Scientist: The target is a winged helix-turn-helix transcriptional regulator from Sediminibacterium, possibly just one domain of it.

Target sequence: MVTTNFNSRFIDNPLNCPVTRAMSIIGGKWKPIILNCIGDKQIRFGKLNQIIPSISNKVLSSELKEMENFGLIKRVEYTEMPPRVEYSLTTAGKTLLPILHELASWGNTNTAKKIIKEFA

Starting antibody Fv: VH: EVQLVESGGGLIQPGGSLRLSCSASEFEIRYYWMTWVRQAPGKGLEWVSIIYGLGGTYYADSVKGRFSISRDDSRNTLYLQMNSLRAEDTAVYYCARVSYMFFSGGGNFAIDIWGQGTMVTVSS VL: QSALTQPPSASGSPGQSVTISCTGTRSEDIRDKAVSWYQQHPGKAPKLIISEDSYRLSGVPARFSGSKSGNRASLTVSGLQTEDEADYYCSSYDNSLRRFVFGTGTKVTVL

Modelled complex:
Amino acid sequence: MVTTNFNSRFIDNPLNCPVTRAMSIIGGKWKPIILNCIGDKQIRFGKLNQIIPSISNKVLSSELKEMENFGLIKRVEYTEMPPRVEYSLTTAGKTLLPILHELASWGNTNTAKKIIKEFA
Amino acid sequence: EVQLVESGGGLIQPGGSLRLSCSASEFEIRYYWMTWVRQAPGKGLEWVSIIYGLGGTYYADSVKGRFSISRDDSRNTLYLQMNSLRAEDTAVYYCARVSYMFFSGGGNFAIDIWGQGTMVTVSS
Amino acid sequence: QSALTQPPSASGSPGQSVTISCTGTRSEDIRDKAVSWYQQHPGKAPKLIISEDSYRLSGVPARFSGSKSGNRASLTVSGLQTEDEADYYCSSYDNSLRRFVFGTGTKVTVL
Repeated sequence: MVTTNFNSRFIDNPLNCPVTRAMSIIGGKWKPIILNCIGDKQIRFGKLNQIIPSISNKVLSSELKEMENFGLIKRVEYTEMPPRVEYSLTTAGKTLLPILHELASWGNTNTAKKIIKEFA
Repeated sequence: EVQLVESGGGLIQPGGSLRLSCSASEFEIRYYWMTWVRQAPGKGLEWVSIIYGLGGTYYADSVKGRFSISRDDSRNTLYLQMNSLRAEDTAVYYCARVSYMFFSGGGNFAIDIWGQGTMVTVSS
Repeated sequence: QSALTQPPSASGSPGQSVTISCTGTRSEDIRDKAVSWYQQHPGKAPKLIISEDSYRLSGVPARFSGSKSGNRASLTVSGLQTEDEADYYCSSYDNSLRRFVFGTGTKVTVL
């Protein structure tokens, strides 16, 4: 049968490509890291910042807000004094974990490391 | 707490079959890589098989074609079907979870959660 | 089956340091792969103590440290204590071949 549509026709709209849609949601430096760090846990902002010391508080806050708006994470506020806020993955967020792990596996190959070393 | 509990080990004759089960609690196995590692009495650790979060499977050469790894996501249970068993398959079989570890900047996969193991003895 | 090379045994008195080597082979090169270390007490399951060559997992005493240079990884136990008597295994995951490899194991004895 036809092997790929890319060989036989012009791509009119990149967002018709499912891979492009996925990258528009999870693309970038921090969202894959945050998703993996949360994993199966409920975790506080401060603990995430401790696990990812290279991210600023401002950037972490904005990434979490955007991920919540995308429906990848949920924010749970506990009524105590002072209020405690924790984050966990939604079902949608959890479905990304095995995909991100396959990307991480490729990123750890000698091919990928060589590319980064030569052009980073 | 995150826990893995194996069952289904026992004594079996050469050429027999046995299915091991591994129940997971406090996490969903379908979102993780899961693996079996075995240890013959008095010997070292030997990797047996892995199932990835997206369903791909891989096997050590010593068991390929005889063993089959699978999971039931609705029961949160990992399985190892062992066919055509041989004396050299005698071992404690550990169910284990694989996680991506990247805390010191050069991440890779490691086995972060182990069950306590179930003993399989293949003997006449 | 391929394995990373470890000495079969190592020993020390309480308070001394013990270093365990883990050397890659032609078929199981670890120069560009992260190495993990597992501790296994007699009759117990292995426990991950070091990941990514040198990262100590939560709850692991600070006397455990790991390093790697070239094709050789090392686990050092400084200030050896009696509860450190166990078997130790190095391990690495090969992302291209999609398999784990373990070291041959080292029995640490506290004298």

Colleague: None of these binders has been made or assayed, so every structure and binding effect is a prediction.

Scientist: Numbering sequentially along the heavy chain (HC) and light chain (LC), what does LC N95Y do?

Colleague: It gives a predicted loss, so the starting design remains the current lead. LC N95, in CDR-L3, hydrogen bonds to target S105 and rests against both S105 and N108 on a helix. The mutant has no reliable pose, so I can only suggest that tyrosine is too bulky for this polar spot.

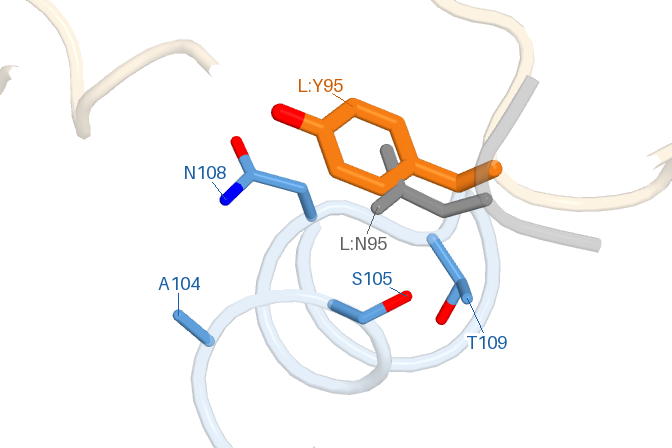
LC N95Y is shown near target S105 and N108, with the old side chain gray, the new one orange and target residues blue. Dashes in these pictures mark polar contacts in a single prediction; only those that persist from model to model count as bonds in the text.

Scientist: What about HC G107S, in CDR-H3?

Colleague: Predicted affinity is essentially unchanged, and glycine stays. It only grazes target N108, whereas serine forms hydrogen bonds there, including through the backbone. These may do little more than replace bonds to water.

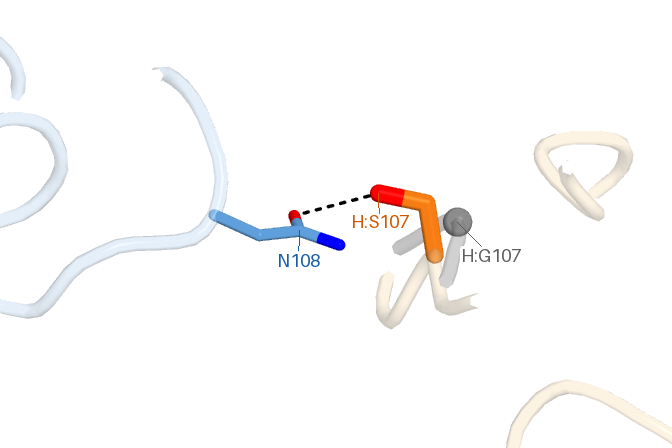
HC G107S is shown beside target N108.

Scientist: And HC Y100K, in the same loop?

Colleague: That mutant underperforms in silico. The tyrosine lies against N36 and A104 on the target's helices, while the lysine version cannot be placed with confidence. A flexible, charged chain is probably a poor substitute for a broad ring there.

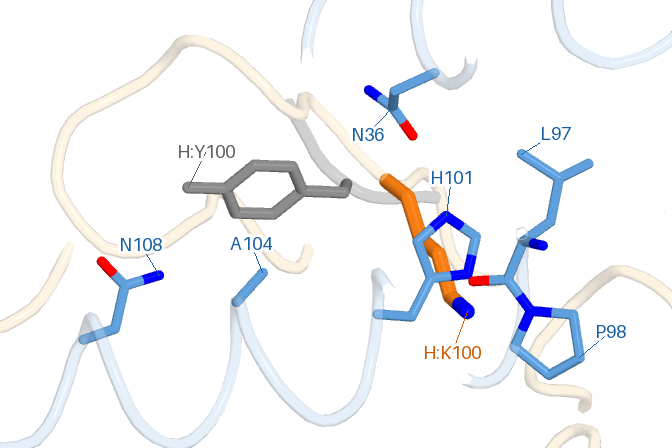
HC Y100K is overlaid on the earlier design's pose, near target N36, H101, A104 and N108.

Scientist: How does HC Y52R fare?

Colleague: It brings a large predicted gain and becomes the current lead. In CDR-H2, the tyrosine hardly reaches target E102. Arginine forms a salt bridge with that glutamate and a hydrogen bond to target S105, about one helical turn away. Its length and positive charge seem well matched to the pair. Elsewhere, HC Y100 gains a hydrogen bond to target N108 and LC R98 loses its salt bridge to E102, so the glutamate in effect changes partners.

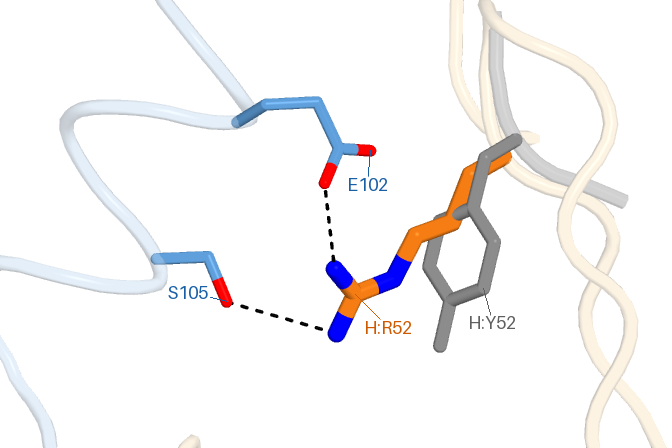
HC Y52R is shown with target E102 and S105.

Scientist: What happens with HC M101L?

Colleague: The predicted effect is neutral, so methionine is kept. Although this position is in CDR-H3, neither side chain makes lasting contact with the target, which probably explains the indifference.

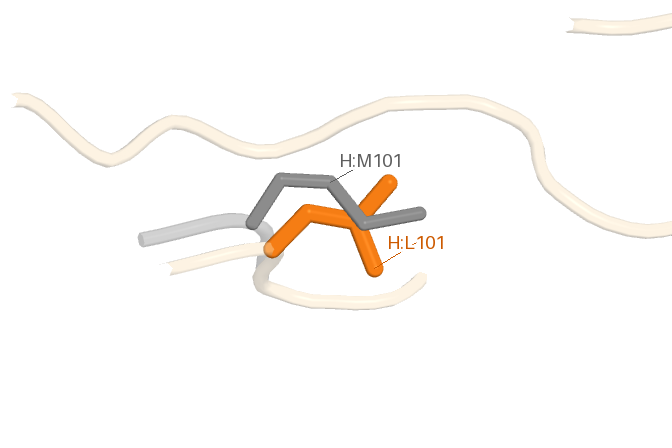
HC M101L is shown with no target residue near enough to draw.

Scientist: And HC Y31R, over in CDR-H1?

Colleague: It ranks lower than the current lead. Arginine lies along target K94 and T95 as tyrosine does, but HC Y32 loses its hydrogen bond to the backbone of target D40, and HC Y100 loses its backbone hydrogen bond to target N36. A positive charge beside K94 may be unwelcome and unsettle the nearby loops.

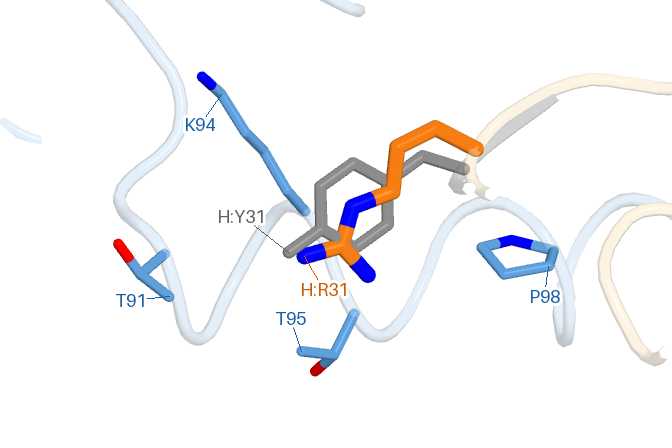
HC Y31R is shown near target T91, K94, T95 and P98.

Scientist: Back on the light chain, what about LC N95F?

Colleague: Predicted affinity is lower. Phenylalanine still touches target S105 and N108, but cannot make asparagine's hydrogen bond to S105. Since tyrosine also underperforms, the site appears to favor a small polar group over a ring.

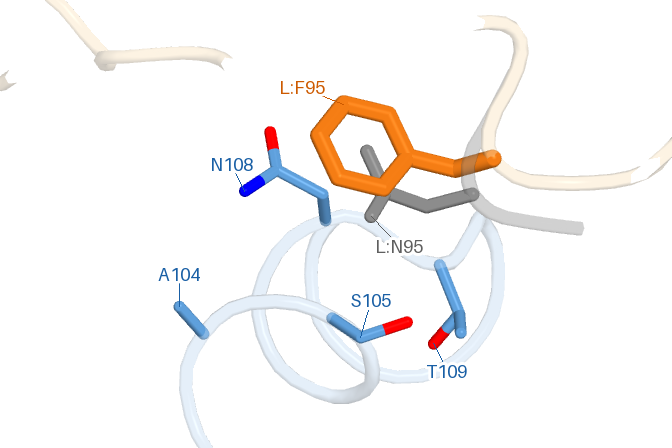
LC N95F is shown near target A104, S105, N108 and T109.

Scientist: What does HC R52V do?

Colleague: The predicted loss is large, and arginine stays. No dependable pose emerges, but valine is short and nonpolar and could supply neither the salt bridge to target E102 nor the hydrogen bond to S105. That supports reach and charge as what matters here.

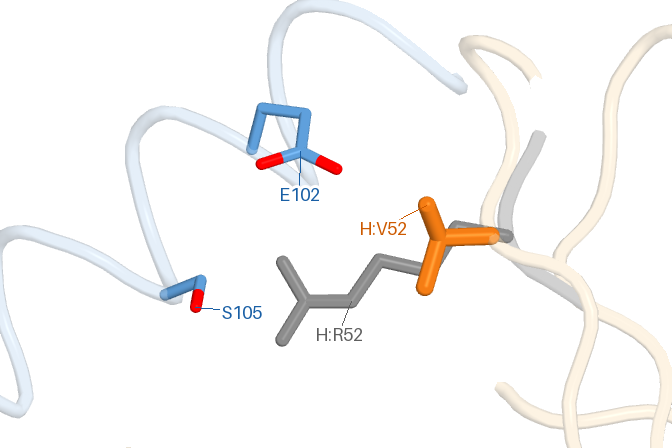
HC R52V is shown with target E102 and S105.

Scientist: How about LC N95D?

Colleague: It ranks about level with the current lead, which keeps asparagine. Aspartate is nearly the same shape, holds the hydrogen bond to target S105 and adds one to target N108, while HC Y100 loses its own bond to N108. The trade may simply cancel out, and it fits a preference for small polar residues.

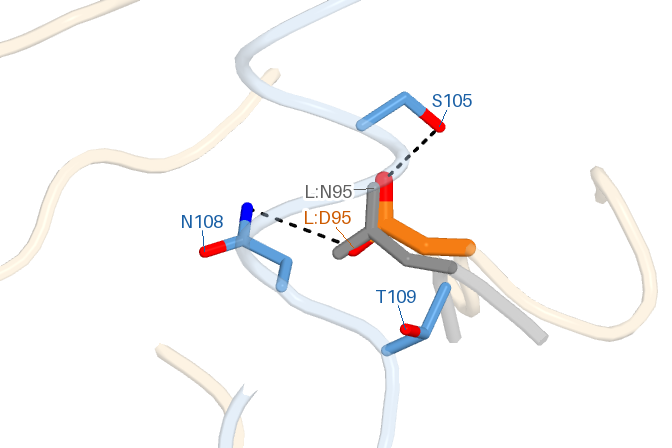
LC N95D is shown near target S105, N108 and T109.

Scientist: And HC Y31F?

Colleague: There is no appreciable predicted change, so tyrosine remains. Phenylalanine covers the same helical residues, target K94 and T95. Taken with the arginine mutant, this suggests that an uncharged ring suits the position and the hydroxyl is dispensable.

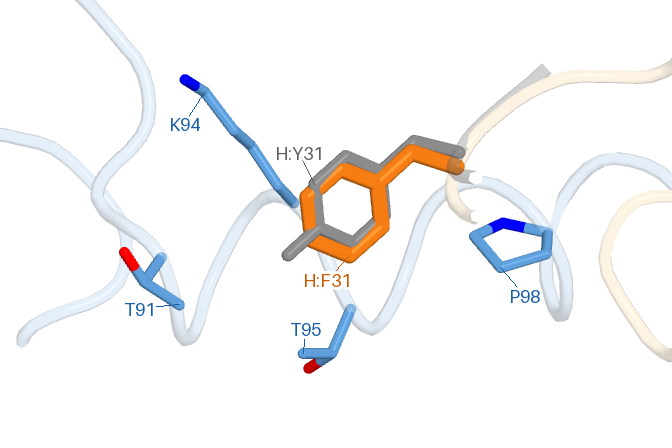
HC Y31F is shown near target T91, K94, T95 and P98.

Scientist: What about the same substitution in CDR-H3, HC Y100F?

Colleague: This mutant outperforms the current lead in silico and replaces it. Phenylalanine keeps the backbone hydrogen bond to target N36 and the contact with A104, but gives up tyrosine's hydrogen bond to target N108. The contacts alone don't explain the improvement. Perhaps the hydroxyl costs more to strip of water than its bond repays. A nonpolar ring being preferred would also fit the loss with lysine.

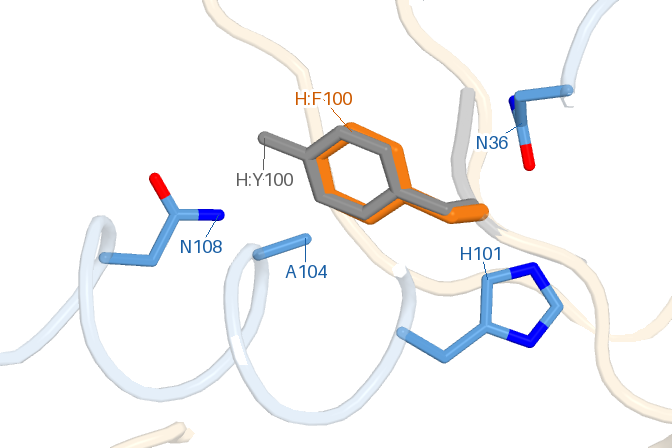
HC Y100F is shown among target N36, H101, A104 and N108.

Scientist: What if HC F27W, HC F102Y and LC D32Y are made together?

Colleague: The predicted effect is positive, and the current lead now carries all three. In CDR-H1, HC W27 settles against target loop residue D40, which phenylalanine only brushes. In CDR-H3, HC Y102 meets target I33 just as phenylalanine does. In CDR-L1, LC Y32 retains the backbone hydrogen bond to target K113 but lacks aspartate's salt bridge to target K117. The larger tryptophan could be helping, but no edit can be credited individually.

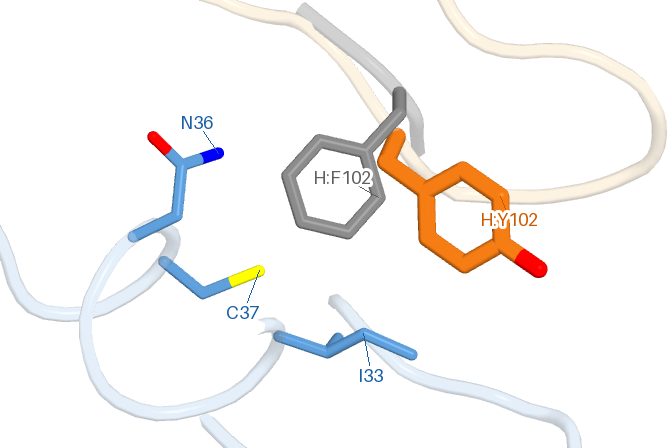
HC F102Y is shown near target I33, N36 and C37.

Scientist: And HC M101L, HC Y102V and HC N108D combined, all in CDR-H3?

Colleague: Predicted affinity is far lower, and none is carried forward. HC L101 stays clear of the target like methionine, HC V102 keeps contact with target I33 and adds C37, and HC D108 skims target N108 just as asparagine does. The larger changes are elsewhere. HC Y32 loses a hydrogen bond and its packing with target D40, and HC F100 loses its backbone bond to target N36, although LC N95 gains a bond to the backbone of target S105. The loop may have shifted. HC M101L is neutral alone in an earlier lead, but this mutant cannot apportion the blame.

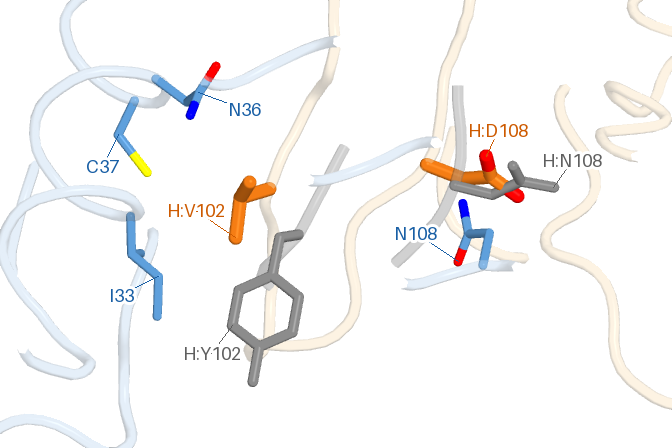
HC Y102V and HC N108D are shown with target I33, N36, C37 and N108.

Scientist: What does HC Y102V do by itself?

Colleague: It gives a predicted loss, though a smaller one than the combination. Valine still touches target I33, but HC L54, in CDR-H2, loses contact with target I99. A small branched side chain may support the pose less well than a ring. This edit plausibly accounts for part of the combined loss.

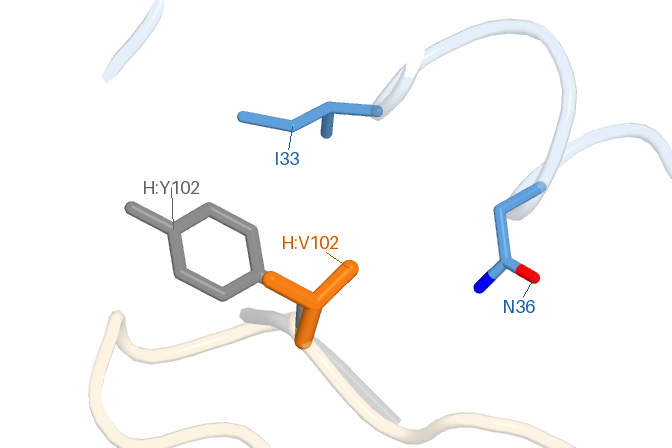
HC Y102V is shown beside target I33 and N36.

Scientist: And HC W33R, in CDR-H1?

Colleague: It ranks lower, so tryptophan stays. The ring lies against target H101 and S105. Arginine instead hydrogen bonds to S105 and the H101 backbone and forms a salt bridge with target E102, while HC L54 again loses target I99. HC R52 already serves E102 and S105, so another arginine may add little to offset the missing aromatic surface.

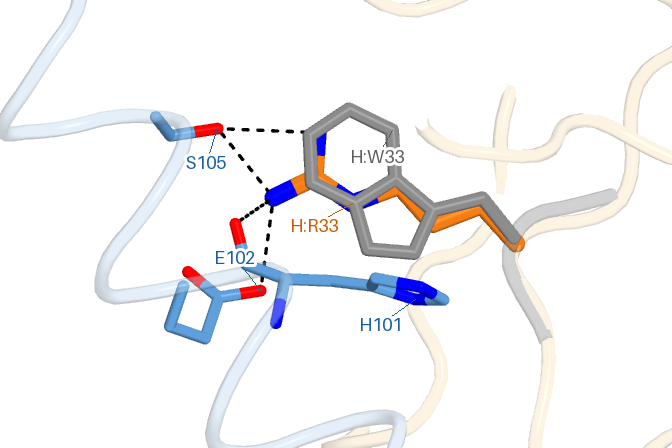
HC W33R is shown with target H101, E102 and S105.

Scientist: Which design comes out best overall?

Colleague: The one carrying HC F27W, Y52R, Y100F and F102Y with LC D32Y. Its predicted affinity is far higher than that of the starting design, and its modelled interface is moderately confident.

Final sequence: VH: EVQLVESGGGLIQPGGSLRLSCSASEWEIRYYWMTWVRQAPGKGLEWVSIIRGLGGTYYADSVKGRFSISRDDSRNTLYLQMNSLRAEDTAVYYCARVSFMYFSGGGNFAIDIWGQGTMVTVSS VL: QSALTQPPSASGSPGQSVTISCTGTRSEDIRYKAVSWYQQHPGKAPKLIISEDSYRLSGVPARFSGSKSGNRASLTVSGLQTEDEADYYCSSYDNSLRRFVFGTGTKVTVL

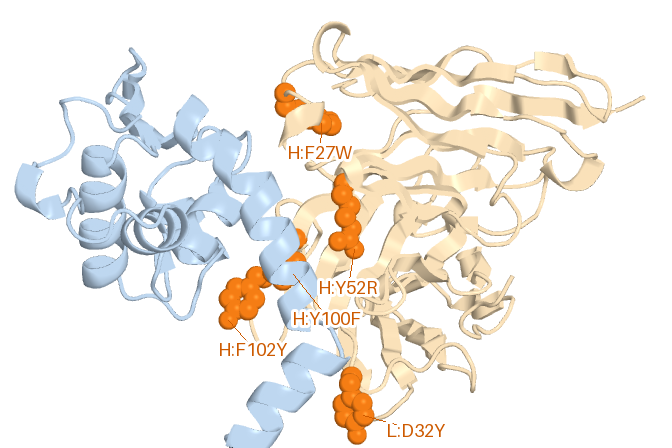
The final complex is shown with the target pale blue, the binder pale orange and the side chains that differ from the start as orange spheres.

Scientist: So what does this target want from a binder?

Colleague: The predictions favor, above all, a long positive side chain at HC 52 to engage target E102 and S105. Around it they favor aromatic surfaces: tryptophan at HC 33 against target H101 and S105, phenylalanine at HC 100 by target N36 and A104, and a ring at both HC 31, against target K94 and T95, and HC 102, against target I33. LC 95 is best kept small and polar, able to hydrogen bond to target S105.

The modelled interface also has HC W27, Y32 and R97 around target D40, HC L54 on target P98, I99 and E102, HC F103 on target I51, HC F109 on target H101 and S105, and LC Y32 bonded through its backbone to target K113, though none of these is varied alone.

The predictions argue against rings at LC 95, valine at HC 52 or 102, and positive residues in place of the rings at HC 31, 33 or 100. Extra hydrogen bonds to target N108 bring no predicted benefit, and a new polar contact seems a poor trade when it costs a well-placed ring.